Student: The target is a MerR HTH family regulatory protein. The site in question combines a hydrophobic patch, formed by strand and helix residues, with arginines on a helix and nearby loops. The binder is an antibody Fv.

Target sequence: MGLEGKAGEVAGPDARLVPTGLAALAAGVSAATIRKWASRGKIKRFGTPRRALYDLNELMLLIDDEGASR

Starting design: VH: QITLKESGPTLVKPTQTLTLTCTFSGFSLDTDPVVVSWIRQPPGKALEWLASIWYFGLKLNNPSLKSRLTVTKDTSKNQVVLTMTNMDPVDTATYYCAREAFDTDNDDDSLIWGQGTLVTVSS VL: DIQMTQSPSSLSTSVGDRVTITCRASQDIDDQLAWYQQKPGKAPKLLIYAASSLESGVASRFSGSGSGTDFTFTISSLQPEDVATYFCQQEEALPETFGQGTKLEIK

A model of the two together, with the target as the first chain:
């Protein structure tokens, strides 16, 4: 249900939650790419249906791994 | 009851530095997942985002004004401060602070604006 | 920066009329658009978020629609208290940017 294609995760106390636009800026990608990464389970989507939020900590770890794969 | 109040000078001379303070009540700047933003509106013109500061300390400035802007927070006073250097008559505007909460327990993200303060830049 | 083009710039109409205001983004912003009402001397008030979702406590005569680049704001039956300036804001990309506004008056 709400878990399919979207993680209904509860953010940890150290999470640095930001909206999609800031996540995109921080990762150096488009907002569409952030949404695609979330839908593919590469990063967790937090927040509500009204507003997607992403953890900058998780995002930076993903970028480091992707950089290593290239 | 959450409230925001902008305070600072209403008249500034060209080249001076403007310092505005936004004082909050009804929530905590250091524990609540919020972003505080400064937005201005020249008379009769569109709103313009200036700067934001996130609860975890990240700061962003509008690129067009980036070197002129500094945003800081003082969690002990529950205040956010905007400093804008080298003021010019074109910077005359009403300056607002606004707060948006990112609490995931409720679909109602609370976006609250202060009442604004008019700053006139003139000799 | 994403440019937000709003039309008309002003509108004068009668109580009870349907009001339609449009907002166009210079690039795809999905549904990341908000509509605000601003009365003279007051801070903006959020009416619509995510293009079409009504903010809590906002009258049901206000509505929004659209996605991508073209968005519409509607007041189904204008009331005297709706005299204000209305503007859109995109929330997709930084810097978040605002439309120039539509000043709504009653004849």
């Amino acid at each position: 249900m709400g878990l399919e294609g979207k993680a209904g995760e509860v953010a940890g106390p150290d999470a640095r939650l930001v909206p999609t636009g800031l996540a995109a800026l921080a990762a150096g990608v488009s907002a569409a790419t952030i949404r695609k990464w979330a839908s593919r389970g590469k990063i967790k989507r937090f927040g509500t249906p009204r507003r997607a939020l992403y953890d900058l900590n998780e995002l930076m770890l993903l970028i480091d791994d992707e950089g290593a794969s290239r | 009851q959450i409230t925001l109040k902008e305070s600072g000078p209403t008249l500034v001379k060209p080249t001076q530095t403007l310092t505005l303070t936004c004082t909050f009540s009804g929530f905590s700047l250091d524990t609540d997942p919020v972003v505080v933003s400064w937005i201005r509106q020249p008379p009769g013109k569109a709103l313009e985002w200036l700067a934001s500061i996130w609860y975890f300390g990240l700061k962003l400035n509008n690129p067009s004004l980036k070197s002129r802007l500094t945003v800081t927070k003082d969690t002990s006073k529950n205040q956010v401060v905007l400093t804008m250097t080298n003021m010019d008559p074109v910077d005359t505007a009403t300056y607002y602070c606004a707060r948006e909460a990112f609490d995931t327990d409720n679909d109602d993200d609370s976006l609250i604006w202060g009442q604004g303060t008019l700053v006139t830049v003139s000799s | 920066d994403i440019q937000m083009t709003q039309s008309p710039s002003s509108l004068s109409t009668s109580v009870g009329d349907r009001v339609t205001i449009t907002c166009r983004a210079s690039q795809d912003i999905d549904d990341q658009l908000a509509w605000y009402q601003q009365k003279p001397g007051k801070a903006p008030k959020l009416l619509i978020y995510a293009a079409s979702s009504l903010e809590s406590g906002v009258a049901s005569r206000f509505s929004g629609s659209g996605s991508g680049t073209d968005f519409t704001f509607t007041i189904s039956s204008l009331q005297p208290e709706d005299v204000a300036t209305y503007f859109c804001q995109q929330e997709e990309a930084l810097p978040e940017t605002f439309g120039q506004g539509t000043k709504l008056e009653i004849k």

How does it meet the target?

Tutor: Every structure and every effect on binding here is a computational prediction, not a measurement. Binder residues carry VH or VL, unlabelled residues are the target's, and numbering is sequential along each chain. CDR-H2 covers Val18 and Leu22, CDR-H3 reaches Leu53, and acidic side chains pair with Arg35 and Arg51. Each mutant is made from and compared with the reference, the best design so far.

Student: With VL Asp30→Tyr and VL Glu91→Leu, is binding tightened or loosened?

Tutor: Loosened, by the look of the prediction. VL Asp30 pairs with Arg35 and VL Glu91 with Arg51, salt bridges that uncharged replacements cannot make. That may be the cost, though the mutant has no reliable pose to inspect.

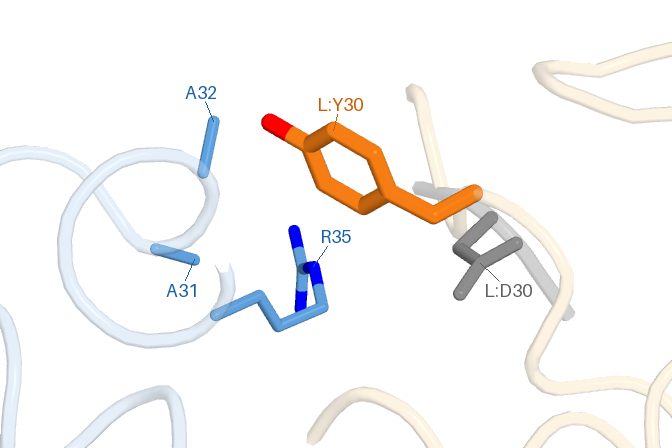
VL Asp30→Tyr near Ala31, Ala32 and Arg35, with the old side chain gray, the new orange and the target's residues blue. Each close-up shows one of several predicted models, with close polar atoms joined by dashes; the text follows the consensus of the predictions, so the two can differ.

Student: Rate VH Phe102→Leu: helps, hurts, or neutral?

Tutor: Neutral, as predicted, so the reference stays. Both side chains rest against Leu53, suggesting this CDR-H3 position can manage without an aromatic ring.

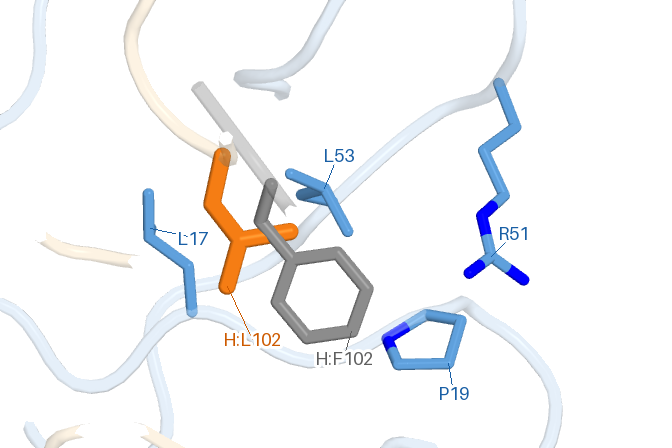
VH Phe102→Leu near Leu17, Pro19, Arg51 and Leu53.

Student: Tell me if VH Glu100→Leu, VH Phe102→Met and VH Thr104→Arg compromise binding.

Tutor: No, predicted binding is about the same, and the reference stands. VH Glu100's salt bridge to Arg51 and VH Thr104's contact with Gly47 disappear. But the pose shifts, VH Met102 reaches Leu17 and Val18 as well as Leu53, and VL Ser53 meets Arg50, perhaps compensating.

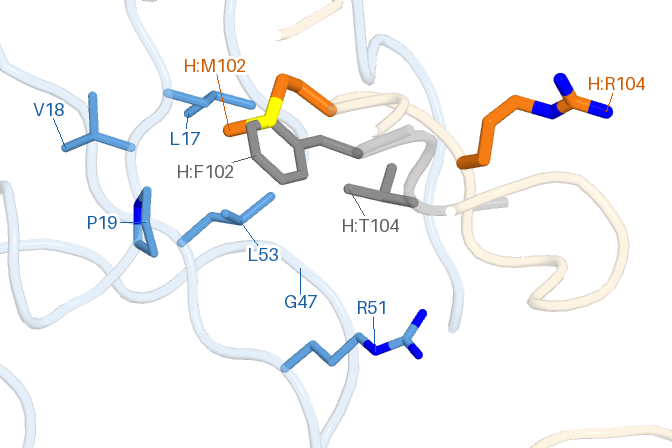
VH Phe102→Met and VH Thr104→Arg near Leu17, Val18, Gly47 and Leu53.

Student: Do VH Phe102→Leu, VL Ala93→Val and VL Leu94→Phe tighten or loosen binding?

Tutor: They tighten it greatly in the prediction, making this the reference. VH Leu102 now touches Leu17 besides Leu53. In CDR-L3, VL Phe94 keeps the Leu22 contact and adds Gly21, while VL position 93 has no steady contact either way. A broad ring plausibly fits the space beside a helical glycine, but no mutant isolates it.

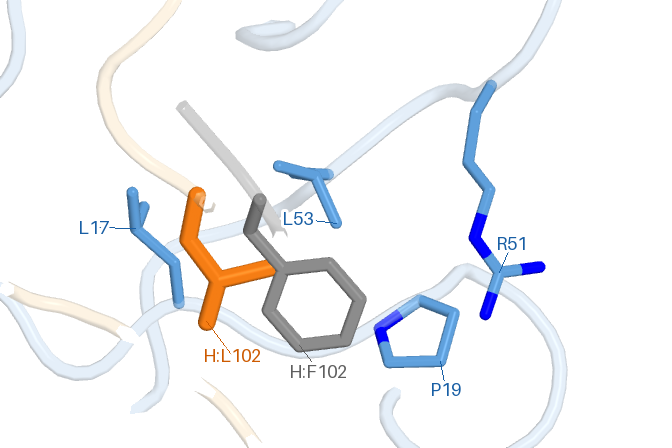
VH Phe102→Leu beside Leu17 and Leu53.

Student: How do VH Asp105→Gln and VH Ser110→Asn rate?

Tutor: They help predicted binding, and both are carried forward. VH position 105 loses a faint contact with Thr48, while VH position 110 now brushes Thr48 as well as Arg50. These marginal CDR-H3 contacts don't explain the gain.

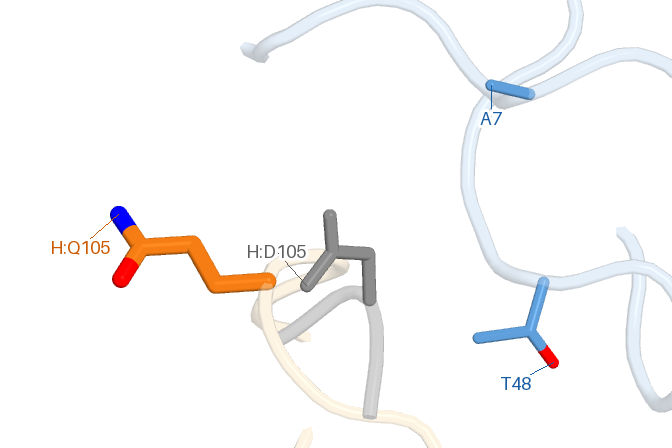
VH Asp105→Gln near Ala7 and Thr48.

Student: Tell me if VH Thr104→Gln with VL Asp30→Leu compromises binding.

Tutor: Yes, severely, in the model. VH Thr104 lies against Phe46 and Gly47, whereas glutamine only grazes that loop. VL Leu30 touches Arg35 without the aspartate's charge pairing, and VL Glu92 loses Ala31. Either replacement could be responsible.

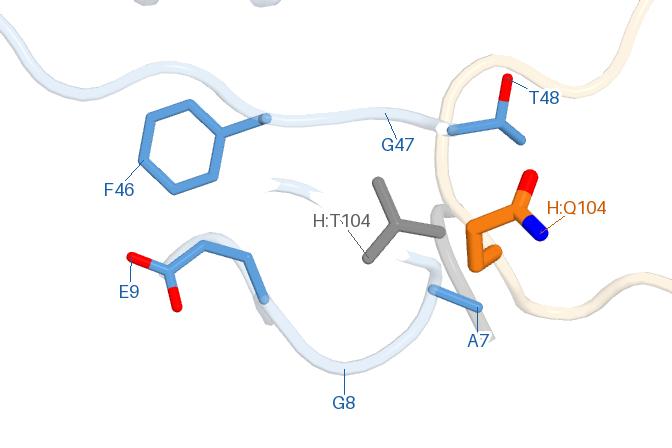
VH Thr104→Gln near Phe46, Gly47 and Thr48.

Student: With VH Tyr55→His and VL Tyr49→Gly, is binding tighter or looser?

Tutor: Much looser, by the prediction. VH Tyr55 hydrogen-bonds to the backbone of Ala15 and Leu17, and the shorter histidine makes no lasting contact. Glycine removes the framework ring lying against Arg50. VL Ala50 and VL Glu55 take up contact with that arginine, but packing on Val18 and Leu17 diminishes.

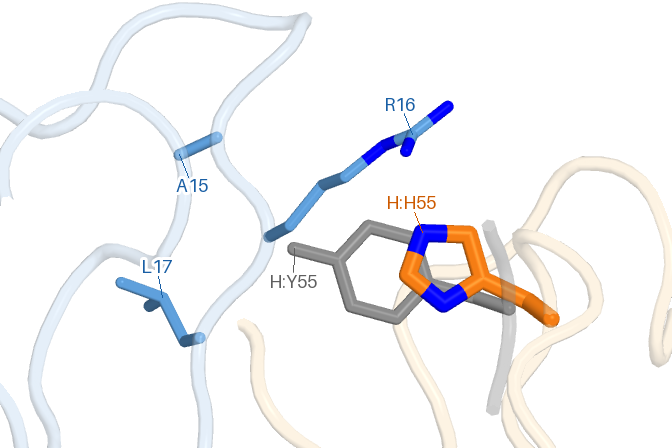
VH Tyr55→His near Ala15, Arg16 and Leu17.

Student: Rate VH Leu58→Val, VH Leu102→Asn and VL Tyr49→Phe together.

Tutor: They hurt predicted binding badly. In the reference, VH Leu58 skims Leu22, VH Leu102 sits against Leu17 and Leu53, and VL Tyr49 meets Arg50. A polar amide among leucines is a plausible culprit, but the replacements come together and the mutant's pose is uncertain.

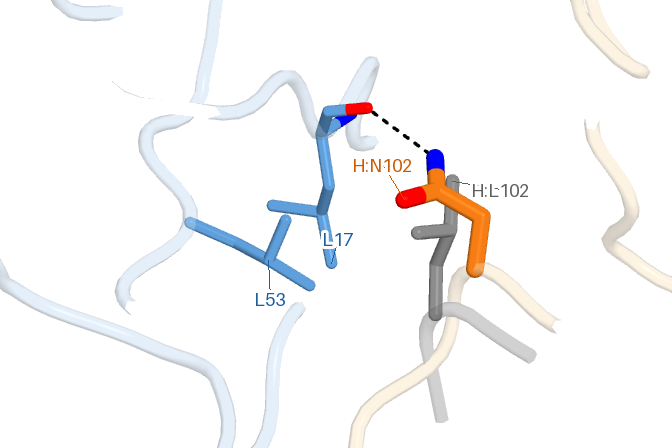
VH Leu102→Asn near Leu17 and Leu53.

Student: Do VH Thr104→Val, VH Asn110→Ser and VL Glu92→Asp compromise binding?

Tutor: Yes, it is predicted to weaken. VH Val104 gives up Phe46 and Gly47 for a glancing contact with Thr48, and VH Ser110 brushes only Arg50. VL Asp92 keeps the Arg35 salt bridge but loses Ala31. Thinner packing may account for the result.

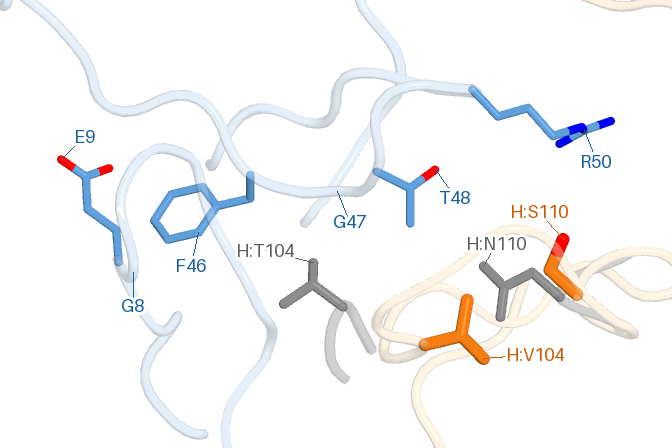
VH Thr104→Val and VH Asn110→Ser near Phe46, Gly47, Thr48 and Arg50.

Student: With VH Phe56→Ile, is binding tightened or loosened?

Tutor: Greatly loosened, as modelled. This CDR-H2 ring lies against Arg16, Val18 and Leu56, while isoleucine scarcely reaches Leu17 and Val18. The pose shifts, and VH Trp54 leaves Val18 and Leu22 for Pro19 and Leu53. The flat ring seems to anchor the loop in a way the branched side chain cannot.

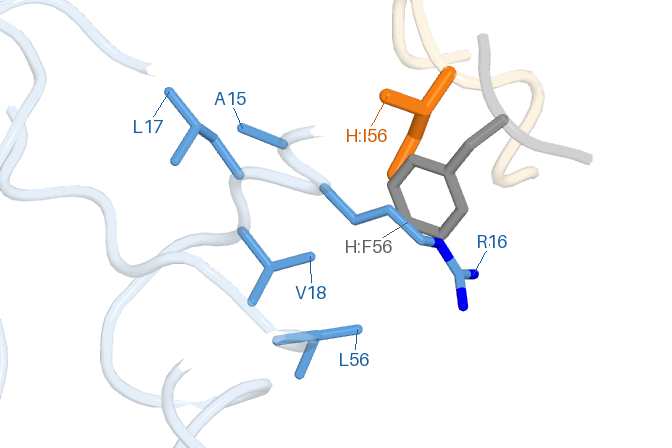
VH Phe56→Ile near Arg16, Leu17, Val18 and Leu56.

Student: Rate VH Leu60→Gln: helps, hurts, or neutral?

Tutor: It hurts considerably in the prediction. Glutamine still touches Leu22, but VH Trp54 loses its hydrogen bond to the Leu17 backbone and VH Leu102 loses Leu17 too. A polar group probably partners Leu22 poorly and unsettles the surrounding fit.

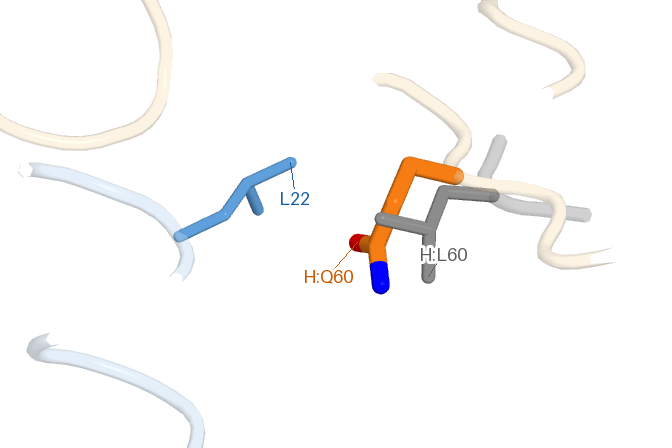
VH Leu60→Gln beside Leu22.

Student: Tell me if VL Glu96→Tyr compromises binding.

Tutor: Yes, computed binding is weaker. This CDR-L3 glutamate forms a salt bridge with Arg51, whereas tyrosine merely brushes Pro19. The pose shifts, gaining contacts on Leu22 and Leu25 and losing others on Leu17. The charge pair likely helps hold the orientation.

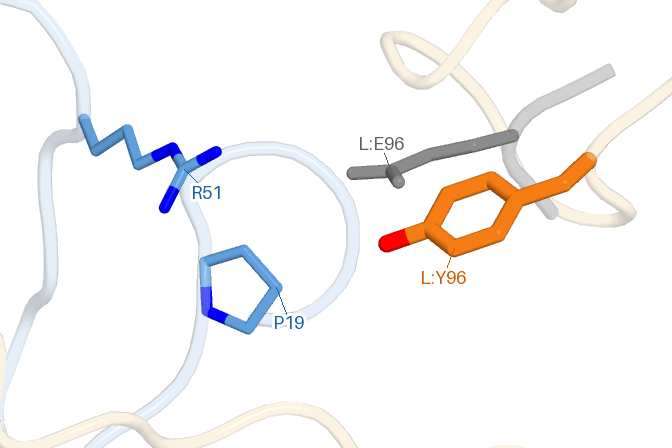
VL Glu96→Tyr near Pro19 and Arg51.

Student: Does VH Asp107→Asn tighten or loosen binding?

Tutor: Seemingly neither, in the prediction, so the reference stays. The aspartate hydrogen-bonds to Thr48 and pairs with Arg50, while asparagine only grazes them. These CDR-H3 interactions apparently add little, perhaps because water competes for them.

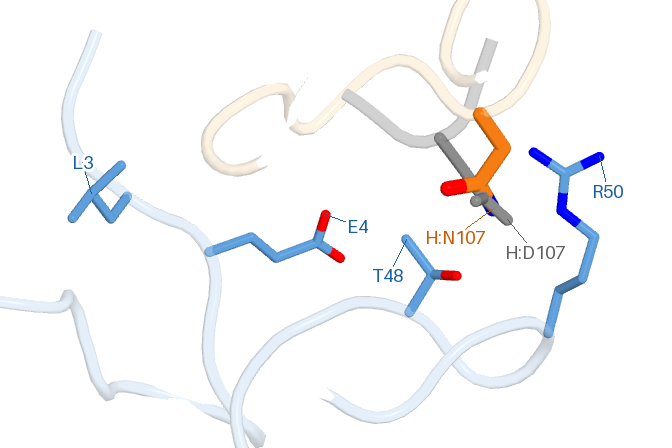
VH Asp107→Asn near Thr48 and Arg50.

Student: How does VL Ile29→Val with VL Asp30→Tyr rate?

Tutor: It hurts predicted binding greatly. In CDR-L1, VL position 29 has no steady contact before or after, while VL Tyr30 exchanges the Arg35 salt bridge for packing against Ala32 and Arg35. Contacts rearrange elsewhere, including VH Leu102 leaving Leu17. Every mutant removing this charge fares worse, suggesting it matters, though none removes it alone.

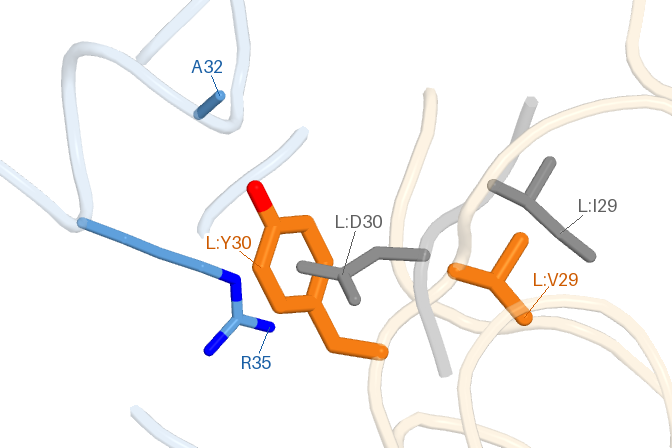
VL Asp30→Tyr and VL Ile29→Val near Ala32 and Arg35.

Student: Tell me if VH Tyr55→His with VL Glu92→Met compromises binding.

Tutor: Yes, the predicted loss is large. VH His55 only skims Ala15, without tyrosine's hydrogen bonds. VL Met92 keeps Ala31 and gains a backbone-to-backbone hydrogen bond with Gly21, but forfeits the Arg35 salt bridge. Both losses may contribute.

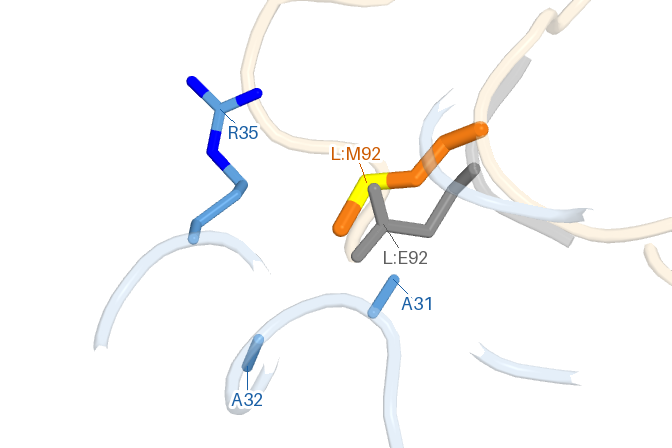
VL Glu92→Met near Ala31, Ala32 and Arg35.

Student: With VH Tyr55→Ser, VL Asp30→Glu and VL Glu96→Arg, is binding tighter or looser?

Tutor: Far looser, as computed, with no dependable pose. Serine is probably too short for tyrosine's bonds to Ala15 and Leu17, and VL Arg96 would put a positive charge where glutamate pairs with Arg51. VL Glu30 keeps the charge that suits Arg35, and its own effect is unknown.

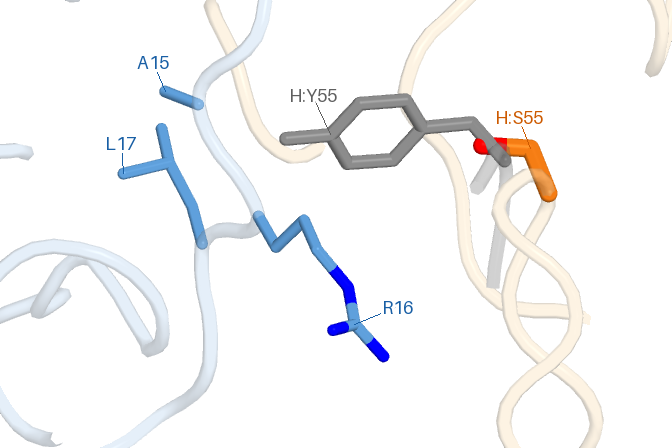
VH Tyr55→Ser near Ala15, Arg16 and Leu17.

Student: Rate VH Trp54→Tyr: helps, hurts, or neutral?

Tutor: It helps in the prediction and becomes the reference. Tyrosine keeps Val18 and Leu22 and adds Pro19, although tryptophan's hydrogen bond to Leu17 goes, as does VH Asp107's packing against Thr48. Aromatic rings often stack well on proline, and the smaller ring may fit this patch better.

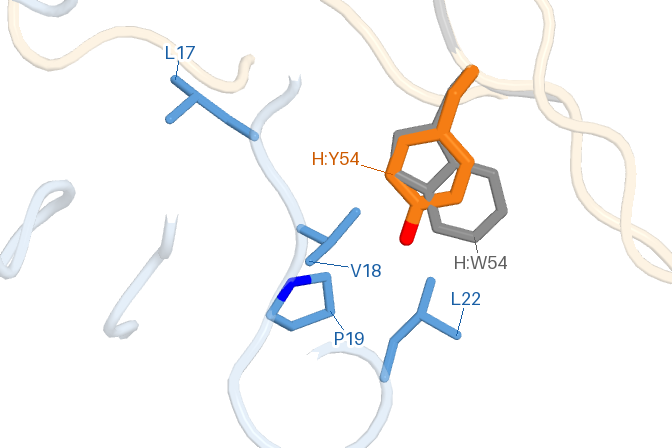
VH Trp54→Tyr near Leu17, Val18, Pro19 and Leu22.

Student: Do VH Tyr55→Arg, VH Leu58→Gln and VH Leu60→Asp compromise binding?

Tutor: Yes, predicted binding falls sharply. They remove the tyrosine bonded to the target's backbone and the leucines facing Leu22. The mutant cannot be placed reliably, but charged and polar groups would likely be costly to bury against this hydrophobic surface.

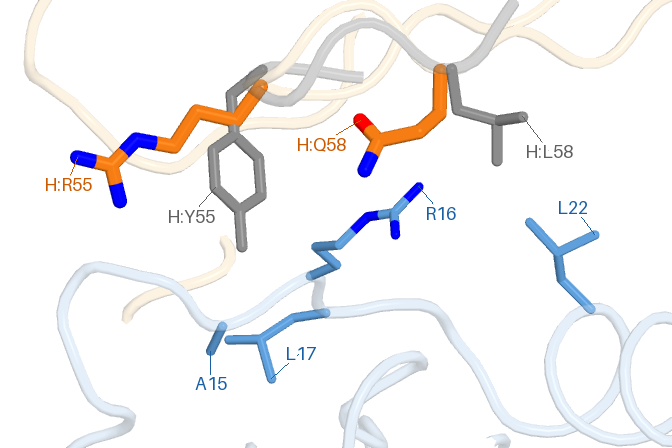
VH Tyr55→Arg and VH Leu58→Gln, laid onto the reference's pose, near Ala15, Arg16, Leu17 and Leu22.

Student: Which design is best overall?

Tutor: The one carrying VH Trp54→Tyr, VH Phe102→Leu, VH Asp105→Gln, VH Ser110→Asn, VL Ala93→Val and VL Leu94→Phe. It is predicted to bind far better than the start. In its confidently modelled interface, VL Phe94 lies against Leu22 and Leu25, and VH Gln105 reaches Val10.

Final design: VH: QITLKESGPTLVKPTQTLTLTCTFSGFSLDTDPVVVSWIRQPPGKALEWLASIYYFGLKLNNPSLKSRLTVTKDTSKNQVVLTMTNMDPVDTATYYCAREALDTQNDDDNLIWGQGTLVTVSS VL: DIQMTQSPSSLSTSVGDRVTITCRASQDIDDQLAWYQQKPGKAPKLLIYAASSLESGVASRFSGSGSGTDFTFTISSLQPEDVATYFCQQEEVFPETFGQGTKLEIK

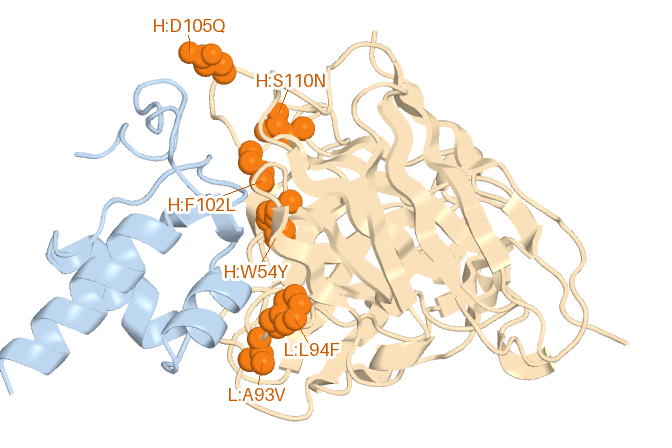
The final complex, with the target pale blue, the binder pale orange and side chains that differ from the start as orange spheres.

Student: What does this target want from a binder?

Tutor: The predictions favor hydrophobic cover around Leu17, Val18, Pro19, Leu22 and Leu53: rings at VH Tyr54, VH Phe56 and probably VL Phe94, with aliphatic VH Leu60 and VH Leu102. They favor VH Tyr55 reaching the target's backbone, VL Asp30 and VL Glu92 pairing with Arg35, and VL Glu96 pairing with Arg51. The charges of VH Glu100 and VH Asp107 look more dispensable.

Single replacements argue against isoleucine at VH position 56, glutamine at VH position 60 and tyrosine at VL position 96. Combined mutants argue, less directly, against replacing VH Tyr55, making VH position 102 polar, or stripping the acids that face Arg35.